# Antibody swaps against a YdhG-like protein

The target is a YdhG-like domain-containing protein from unclassified Parcubacteria.

Target (residues written without a prefix): MAEPKTKVTKASVEKFLSGIKDAQKREDCTAISKMMEKAIKSKTEMWGASIVGFGRRTYTYANGKEGEWMVIGFAPRKQNIALYGLKVFTMTTAGLQEKKGENDFLLKLGKYKEGGGCLYINRLSDIDTKELEKITKLAVSRNK

Starting antibody Fv (heavy chain H:, light chain L:, each numbered sequentially): VH: EVQLQQSGAELVKPGASVKLSCTASGFDSIFYPIHWVKQRPEQGLEWIGRIFVFGGTTKYDPKFQGKATITADTSSNTAYLQLSSLTSEDTAVYYCARNLYLDYWGQGTTLTVSS VL: DIVLTQSQKFMSTSVGDRVSVTCKASQNINKWLAWYQQKPGQSPKALIYSASNRHSGVPDRFTGSGSGTDFTLTISNVQSEDLAEYFCQQFSSEIYTFGGGTKLEIK

Structure prediction before any mutation:
Amino acid sequence: MAEPKTKVTKASVEKFLSGIKDAQKREDCTAISKMMEKAIKSKTEMWGASIVGFGRRTYTYANGKEGEWMVIGFAPRKQNIALYGLKVFTMTTAGLQEKKGENDFLLKLGKYKEGGGCLYINRLSDIDTKELEKITKLAVSRNK
Amino acid sequence: EVQLQQSGAELVKPGASVKLSCTASGFDSIFYPIHWVKQRPEQGLEWIGRIFVFGGTTKYDPKFQGKATITADTSSNTAYLQLSSLTSEDTAVYYCARNLYLDYWGQGTTLTVSS
Amino acid sequence: DIVLTQSQKFMSTSVGDRVSVTCKASQNINKWLAWYQQKPGQSPKALIYSASNRHSGVPDRFTGSGSGTDFTLTISNVQSEDLAEYFCQQFSSEIYTFGGGTKLEIK
Repeated sequence: MAEPKTKVTKASVEKFLSGIKDAQKREDCTAISKMMEKAIKSKTEMWGASIVGFGRRTYTYANGKEGEWMVIGFAPRKQNIALYGLKVFTMTTAGLQEKKGENDFLLKLGKYKEGGGCLYINRLSDIDTKELEKITKLAVSRNK
Repeated sequence: EVQLQQSGAELVKPGASVKLSCTASGFDSIFYPIHWVKQRPEQGLEWIGRIFVFGGTTKYDPKFQGKATITADTSSNTAYLQLSSLTSEDTAVYYCARNLYLDYWGQGTTLTVSS
Repeated sequence: DIVLTQSQKFMSTSVGDRVSVTCKASQNINKWLAWYQQKPGQSPKALIYSASNRHSGVPDRFTGSGSGTDFTLTISNVQSEDLAEYFCQQFSSEIYTFGGGTKLEIK
């Protein structure tokens, strides 16, 4: 894959979460943060201005350079919440690719949309919580 | 084991209030919505509302606005349903249940409102 | 409000039969429908969610189908323990509603 532009920062995750103005989005993001923290037990870091990331993993990009990305994470967006690292991908010579059927477990998750390697949810009440917990633990296990 | 344990049967007079409880075990209840459902034989199942235990955010069916108040205590993993200004129409079995769809249900609490 | 109609209030069948319980929604609810079983004197139990997914521990003889407005719970090879009332419920809206229920009697 090409080297991502978003980099880890030293900004406070706690300050970021408490600064979310919409009460429902703040509550949902805080709950997702606690769930992801519980699943990975790794440091929590801001990536760019708005992505809360958990853990780090090393990638070799298409140009042969190495870099870092989060294992799992989320970002509040104006219309939804983006969830990172939950989909399964396989590394190929063309970069990360999604194999047919590899993500069929997502069909049980509830009301979500896909895009750009992420899942998007409107709110946590649209999600089967037991499936999100399971998917999050599996994502962590796959990326150790 | 996932379990929702509800408080015992109540016999109360019209005009009073009552507070029913639902205690969660076997799962991390702070991440789950807890719902309350009313059942009368001729009225079937009626959804009252739900709470997200972590933040206390609620949603109610408009029919129960002002009648029902749903609260939670994260320290005891317990959700509560308070019913006010009780009438004979409030005589029913009340269930709690969890999640997006109601995947696990409590055993129910029978409320009888009688003179 | 989203109204769910279970047009048959009572159904009678025999052990080994195949029976279908229907649920019709007043508007498109996609696949956001669940089915519950309530045996006499018991609380409801989840059978099917998102129209066609079996809840953990539910026998294979229970199948859900449909989308949009028309949904069906099918019980194949009916057993005596399937004596129950069956309810559909939508979670498409933030305001949940239930169907009126279908009582299944076993001869």

All structures and outcomes here are computed predictions, not laboratory measurements.

## Mutant 1

H:Gly55, in CDR-H2, grazes the target's Glu27. With leucine in place of H:Gly55, does binding go down?

Prediction: Yes, modelled binding drops sharply, and the baseline stays. No reliable pose emerges. The loop may lack room for a side chain, or need glycine's unusual backbone angles.

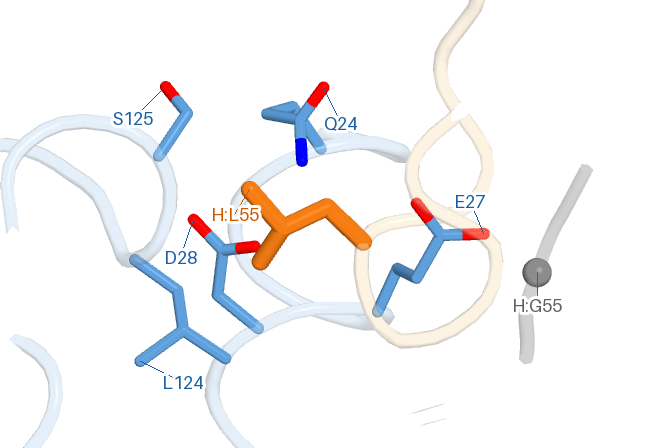
Leucine (orange) in place of H:Gly55 (gray), overlaid on the earlier pose near target residues Gln24, Glu27 and Leu124 (blue). The close-ups each come from a single predicted structure, whose polar contacts are dashed; the discussion ignores those that don't recur across predictions.

## Mutant 2

H:Asp28, in CDR-H1, forms a salt bridge with Lys38. Is asparagine in place of H:Asp28 affinity-enhancing, affinity-reducing or affinity-neutral?

Prediction: Strongly affinity-reducing in the model, so the swap is dropped. Asparagine hydrogen-bonds to Lys38 and Glu133, but these bonds apparently cannot replace the charge pairing.

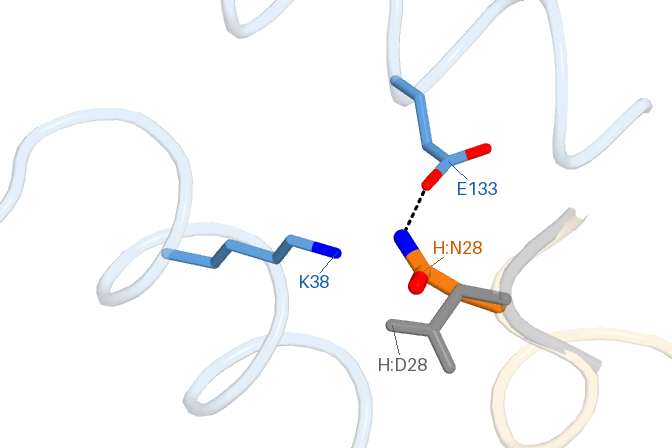
Asparagine in place of H:Asp28, with Lys38 and Glu133.

## Mutant 3

H:Phe31 rests against Ala31, Lys34 and Met35 on a target helix and makes a backbone hydrogen bond to Thr129. Does tyrosine in place of H:Phe31 improve binding over the baseline?

Prediction: No, expected binding declines steeply, and phenylalanine stays. The pose is uncertain, but this largely nonpolar patch probably accommodates a hydroxyl poorly.

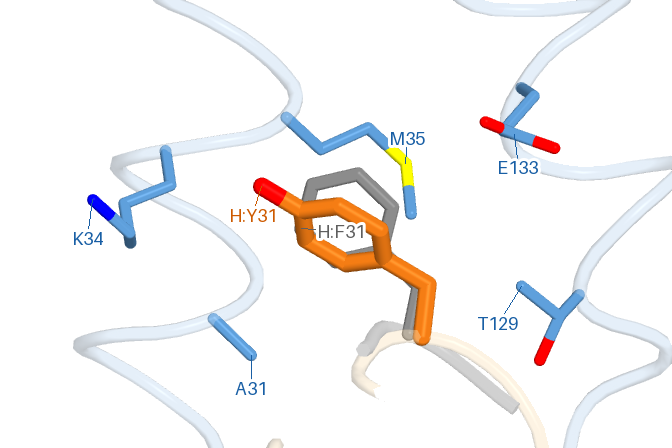
Tyrosine in place of H:Phe31, overlaid on the earlier pose near Ala31, Lys34 and Met35.

## Mutant 4

H:Tyr101, in CDR-H3, hydrogen-bonds to Lys130, while L:Glu94, in CDR-L3, lies against Arg123 in a salt bridge. Would histidine in place of H:Tyr101, with glutamine in place of L:Glu94, disrupt binding?

Prediction: No, the pair enhances computed binding and joins the baseline. Histidine touches and hydrogen-bonds to Asp128, glutamine hydrogen-bonds to Ser125, and H:Phe54 gains contact with Ala31. These contacts may outweigh those lost, though neither swap can be credited alone.

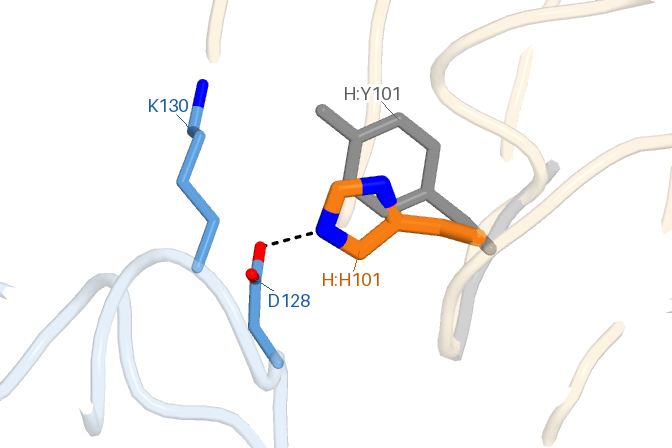
Histidine in place of H:Tyr101, with Asp128 and Lys130.

## Mutant 5

H:Tyr32, in CDR-H1, leans on Thr129 and Lys130 and hydrogen-bonds to Glu133. How would binding shift with phenylalanine in place of H:Tyr32?

Prediction: It is expected to weaken greatly, so tyrosine stays. The complex cannot be placed reliably. Only the hydroxyl is removed, which suggests that its bond to Glu133 matters.

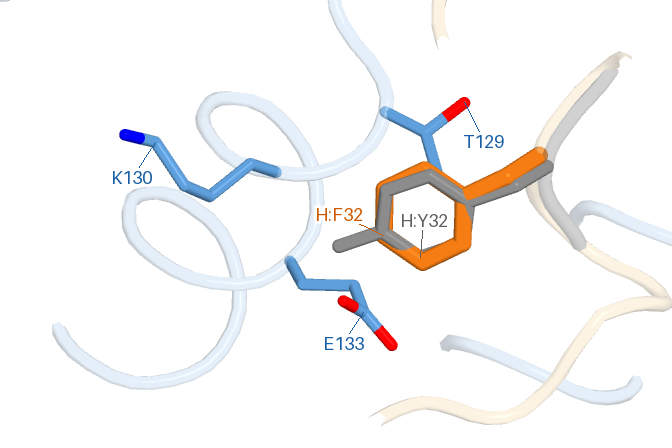
Phenylalanine in place of H:Tyr32, overlaid on the earlier pose near Thr129, Lys130 and Glu133.

## Mutant 6

H:Leu100, in CDR-H3, covers Asp126, Ile127 and Asp128, while L:Ser92 makes a backbone hydrogen bond to Lys111. How does lysine in place of H:Leu100, with aspartate in place of L:Ser92, rank against the baseline?

Prediction: Far below it, and both are discarded. No dependable pose results. Despite the nearby aspartates, lysine may fit worse than leucine, but either swap could be responsible.

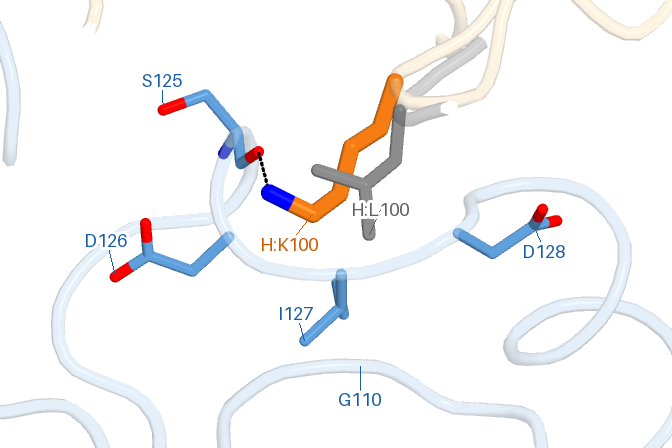
Lysine in place of H:Leu100, with Asp126, Ile127 and Asp128.

## Mutant 7

H:Phe31 sits on Ala31, Lys34 and Met35, while H:Arg50, in CDR-H2, just brushes Ser125. With threonine in place of H:Phe31 and histidine in place of H:Arg50, does binding go down?

Prediction: Yes, modelled binding falls steeply, and neither is kept. The pose is unresolved. Losing the ring's broad surface is a plausible cause, although the two effects cannot be separated.

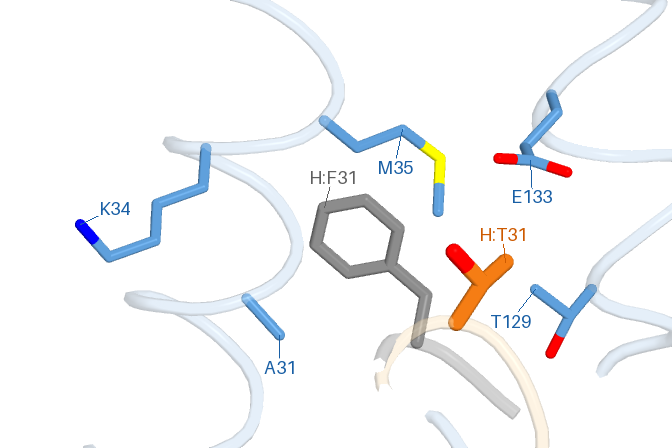
Threonine in place of H:Phe31, overlaid on the earlier pose near Ala31, Lys34 and Met35.

## Mutant 8

H:Arg98, at the base of CDR-H3, has only marginal contact with Lys130. Does tyrosine in place of H:Arg98 enhance affinity, reduce it or leave it unchanged?

Prediction: It greatly reduces expected affinity, so arginine stays. There is no trustworthy pose, and the old contact explains little. Arginine may instead support the loop's shape.

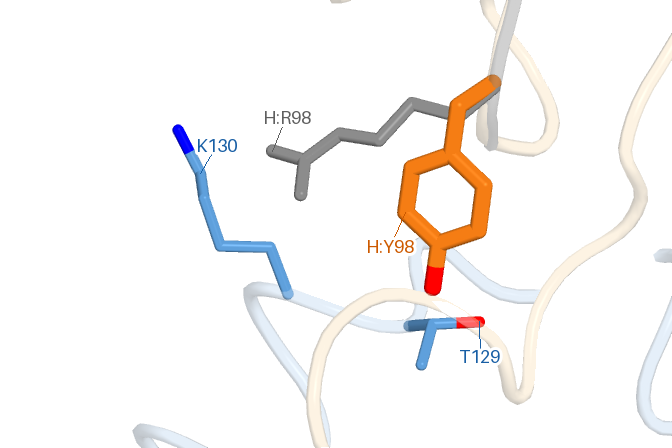
Tyrosine in place of H:Arg98, overlaid on the earlier pose near Thr129 and Lys130.

## Mutant 9

L:Asn53, in CDR-L2, makes no consistent contact with the target. Does tyrosine in place of L:Asn53 improve binding over the baseline?

Prediction: Yes, computed binding improves, and the swap is carried forward. Tyrosine settles against Lys108. Its larger ring probably spans a gap to meet the lysine's hydrocarbon stem.

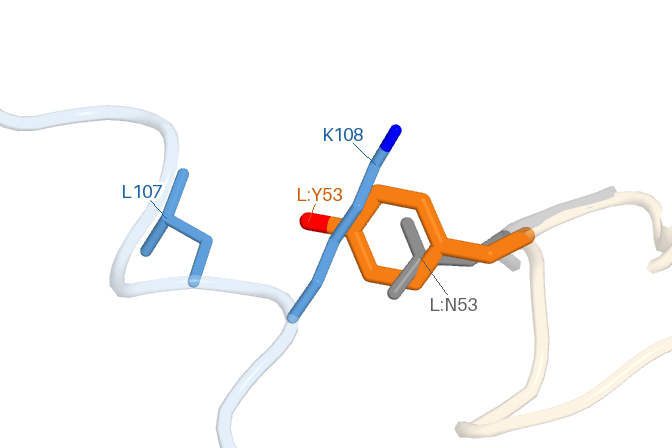
Tyrosine in place of L:Asn53, with Leu107 and Lys108.

## Mutant 10

H:Leu100 lies along Asp126, Ile127 and Asp128. Would threonine in place of H:Leu100 disrupt binding?

Prediction: Yes, modelled binding is badly disrupted, and leucine stays. With the pose uncertain, the likely explanation is that threonine is too short and polar to cover this stretch.

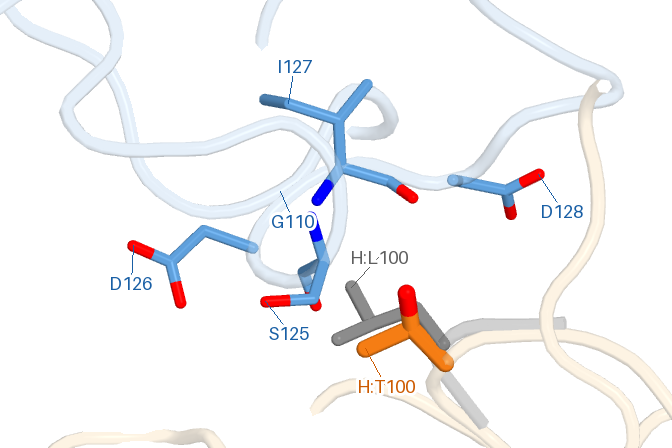
Threonine in place of H:Leu100, overlaid on the earlier pose near Asp126, Ile127 and Asp128.

## Mutant 11

H:Pro33, in CDR-H1, only skims Thr129. How would binding shift with glycine in place of H:Pro33?

Prediction: It is expected to weaken severely, so proline is retained. No convincing pose appears. Proline's rigidity may hold neighbouring H:Phe31 and H:Tyr32 in position, whereas glycine would loosen them.

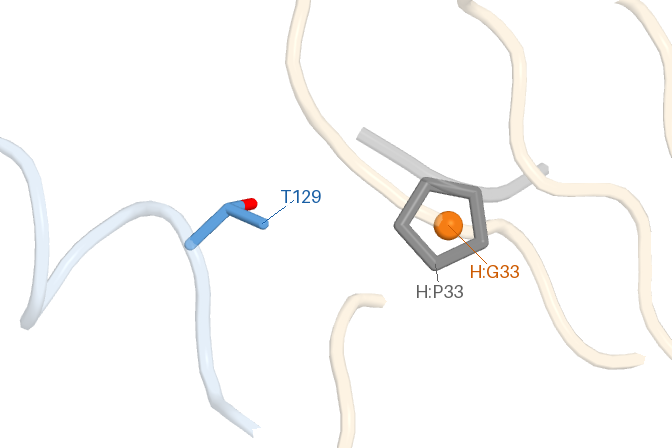
Glycine in place of H:Pro33, with Thr129.

## Mutant 12

L:Tyr53 rests on Lys108, and L:Gln94 now hydrogen-bonds to Ser125 and Asp126. Where does aspartate in place of L:Tyr53, with asparagine in place of L:Gln94, rank against the baseline?

Prediction: Below it, so neither is adopted. Aspartate scarcely reaches Lys108, asparagine only grazes Asp126, and H:Arg50 comes near the similarly charged Arg123. Both new side chains may be too short, though their individual costs are unknown.

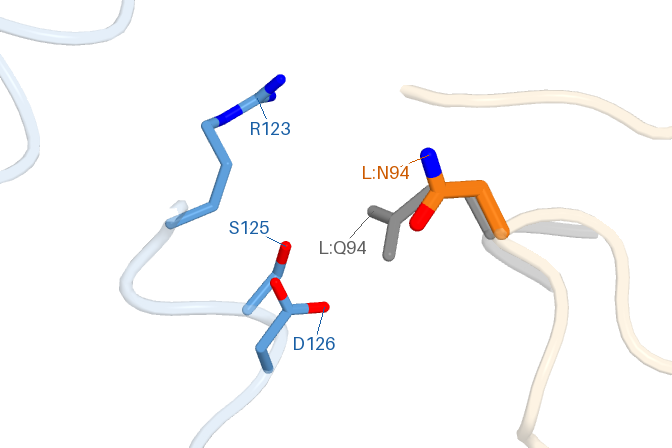
Asparagine in place of L:Gln94, with Arg123, Ser125 and Asp126.

## Mutant 13

H:Asn99 nestles against Asp128, hydrogen-bonding to it and to the Thr129 backbone. L:Lys31 hydrogen-bonds to the Leu107 backbone. With proline in place of H:Asn99 and alanine in place of L:Lys31, does binding go down?

Prediction: Yes, computed binding plunges, and the baseline stands. The pose is unreliable. Neither new side chain can hydrogen-bond, and proline may also distort CDR-H3, so both could contribute.

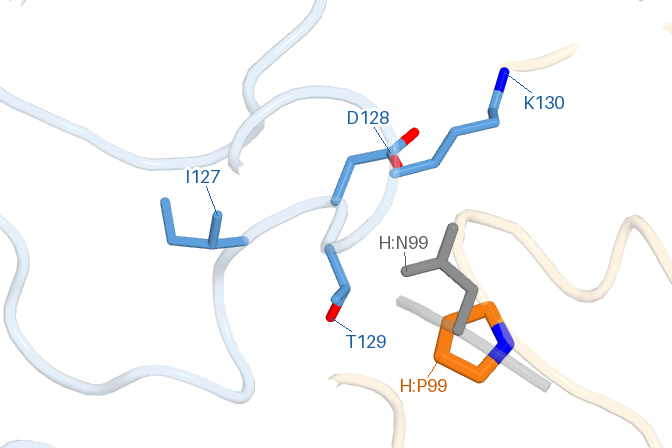
Proline in place of H:Asn99, overlaid on the earlier pose near Asp128 and Thr129.

## Mutant 14

L:Phe91, in CDR-L3, makes a backbone hydrogen bond to Lys111. Is tyrosine in place of L:Phe91 affinity-enhancing, affinity-reducing or affinity-neutral?

Prediction: About affinity-neutral in the model, and the swap is not kept. The bond persists, probably because it does not involve the ring. Hydrogen bonds from L:Lys31 to Leu107 and from L:Gln94 to Asp126 disappear at little apparent cost.

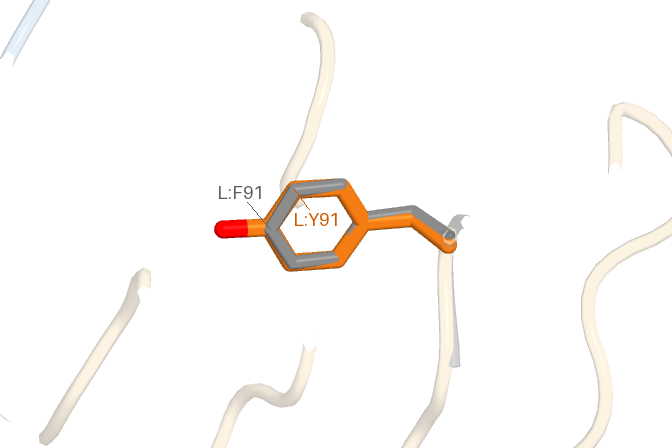
Tyrosine in place of L:Phe91, with no target residue near enough to draw.

## Mutant 15

H:Asp28 pairs with Lys38 and lies near the similarly charged Glu133. Does glutamate in place of H:Asp28 improve binding over the baseline?

Prediction: No, expected binding is on a par, and aspartate stays. Glutamate keeps the salt bridge and also rests against Lys38. Set beside the asparagine result, this suggests that charge matters more here than length.

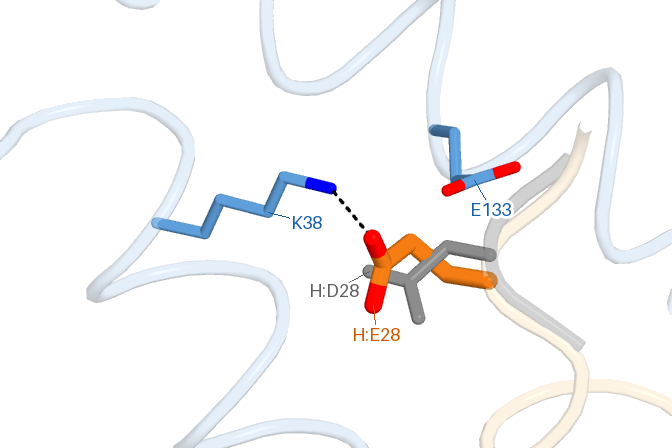
Glutamate in place of H:Asp28, with Lys38 and Glu133.

## Mutant 16

H:Leu100 still contacts Asp126, Ile127 and Asp128. Would glutamine in place of H:Leu100 disrupt binding?

Prediction: Yes, modelled binding suffers heavily, and the swap is dropped. No credible pose forms. Glutamine has the reach that threonine lacks, so the position seems to need leucine's nonpolar, branched shape.

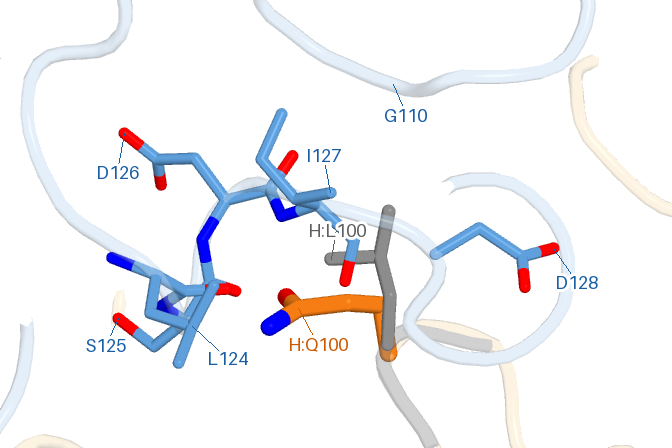
Glutamine in place of H:Leu100, overlaid on the earlier pose near Asp126, Ile127 and Asp128.

## Mutant 17

H:Val53, in CDR-H2, has no lasting contact with the target. How would binding shift with leucine in place of H:Val53?

Prediction: It is expected to strengthen, and this mutant becomes the baseline. Leucine makes no consistent target contact either. Elsewhere, H:Thr57 gains a backbone hydrogen bond to Glu27, and L:Gln94 trades its bonds to Ser125 and Asp126 for contact with Arg123. The benefit is probably indirect, perhaps a repositioning of CDR-H2.

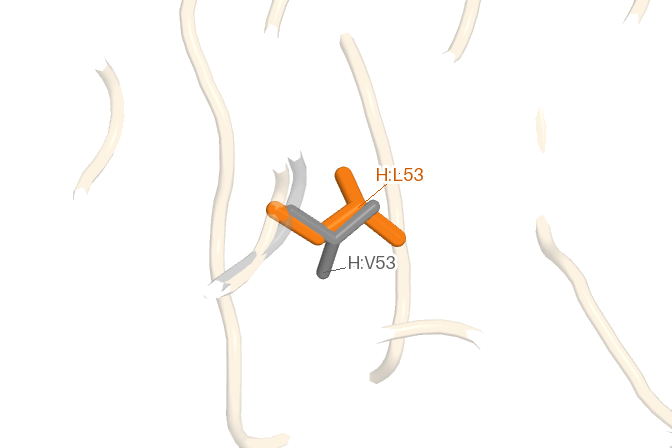
Leucine in place of H:Val53, with no target residue near enough to draw.

## The final design

Mutant 17 is the best overall, with a confidently modelled interface and predicted binding far above the start. It carries leucine in place of H:Val53, histidine in place of H:Tyr101, tyrosine in place of L:Asn53 and glutamine in place of L:Glu94.

Final sequence: VH: EVQLQQSGAELVKPGASVKLSCTASGFDSIFYPIHWVKQRPEQGLEWIGRIFLFGGTTKYDPKFQGKATITADTSSNTAYLQLSSLTSEDTAVYYCARNLHLDYWGQGTTLTVSS VL: DIVLTQSQKFMSTSVGDRVSVTCKASQNINKWLAWYQQKPGQSPKALIYSASYRHSGVPDRFTGSGSGTDFTLTISNVQSEDLAEYFCQQFSSQIYTFGGGTKLEIK

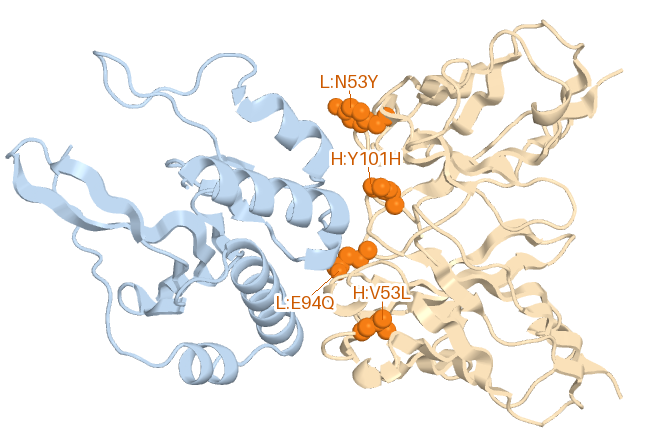
The final complex, with the target pale blue, the binder pale orange and the changed side chains as orange spheres.

## What this target wants

The predictions favor an interface carried by CDR-H1 and CDR-H3. In CDR-H1, that means an acidic residue at H:28 facing Lys38, the nonpolar ring of H:Phe31 on the helix around Met35, and the hydroxyl of H:Tyr32 reaching Glu133. In CDR-H3, they favor hydrophobic H:Leu100 along Asp126 to Asp128. Polar H:Asn99 and H:His101 bond to Asp128, though neither is tested alone.

Around this core, they favor a large ring at L:53 against Lys108, leucine at H:53, and glutamine at L:94 in combination with H:His101.

They disfavor neutralizing H:Asp28, adding a hydroxyl to H:Phe31, removing one from H:Tyr32, or making H:Leu100 polar. They also favor keeping H:Gly55, H:Pro33 and H:Arg98, which may matter more for loop shape than for direct contact.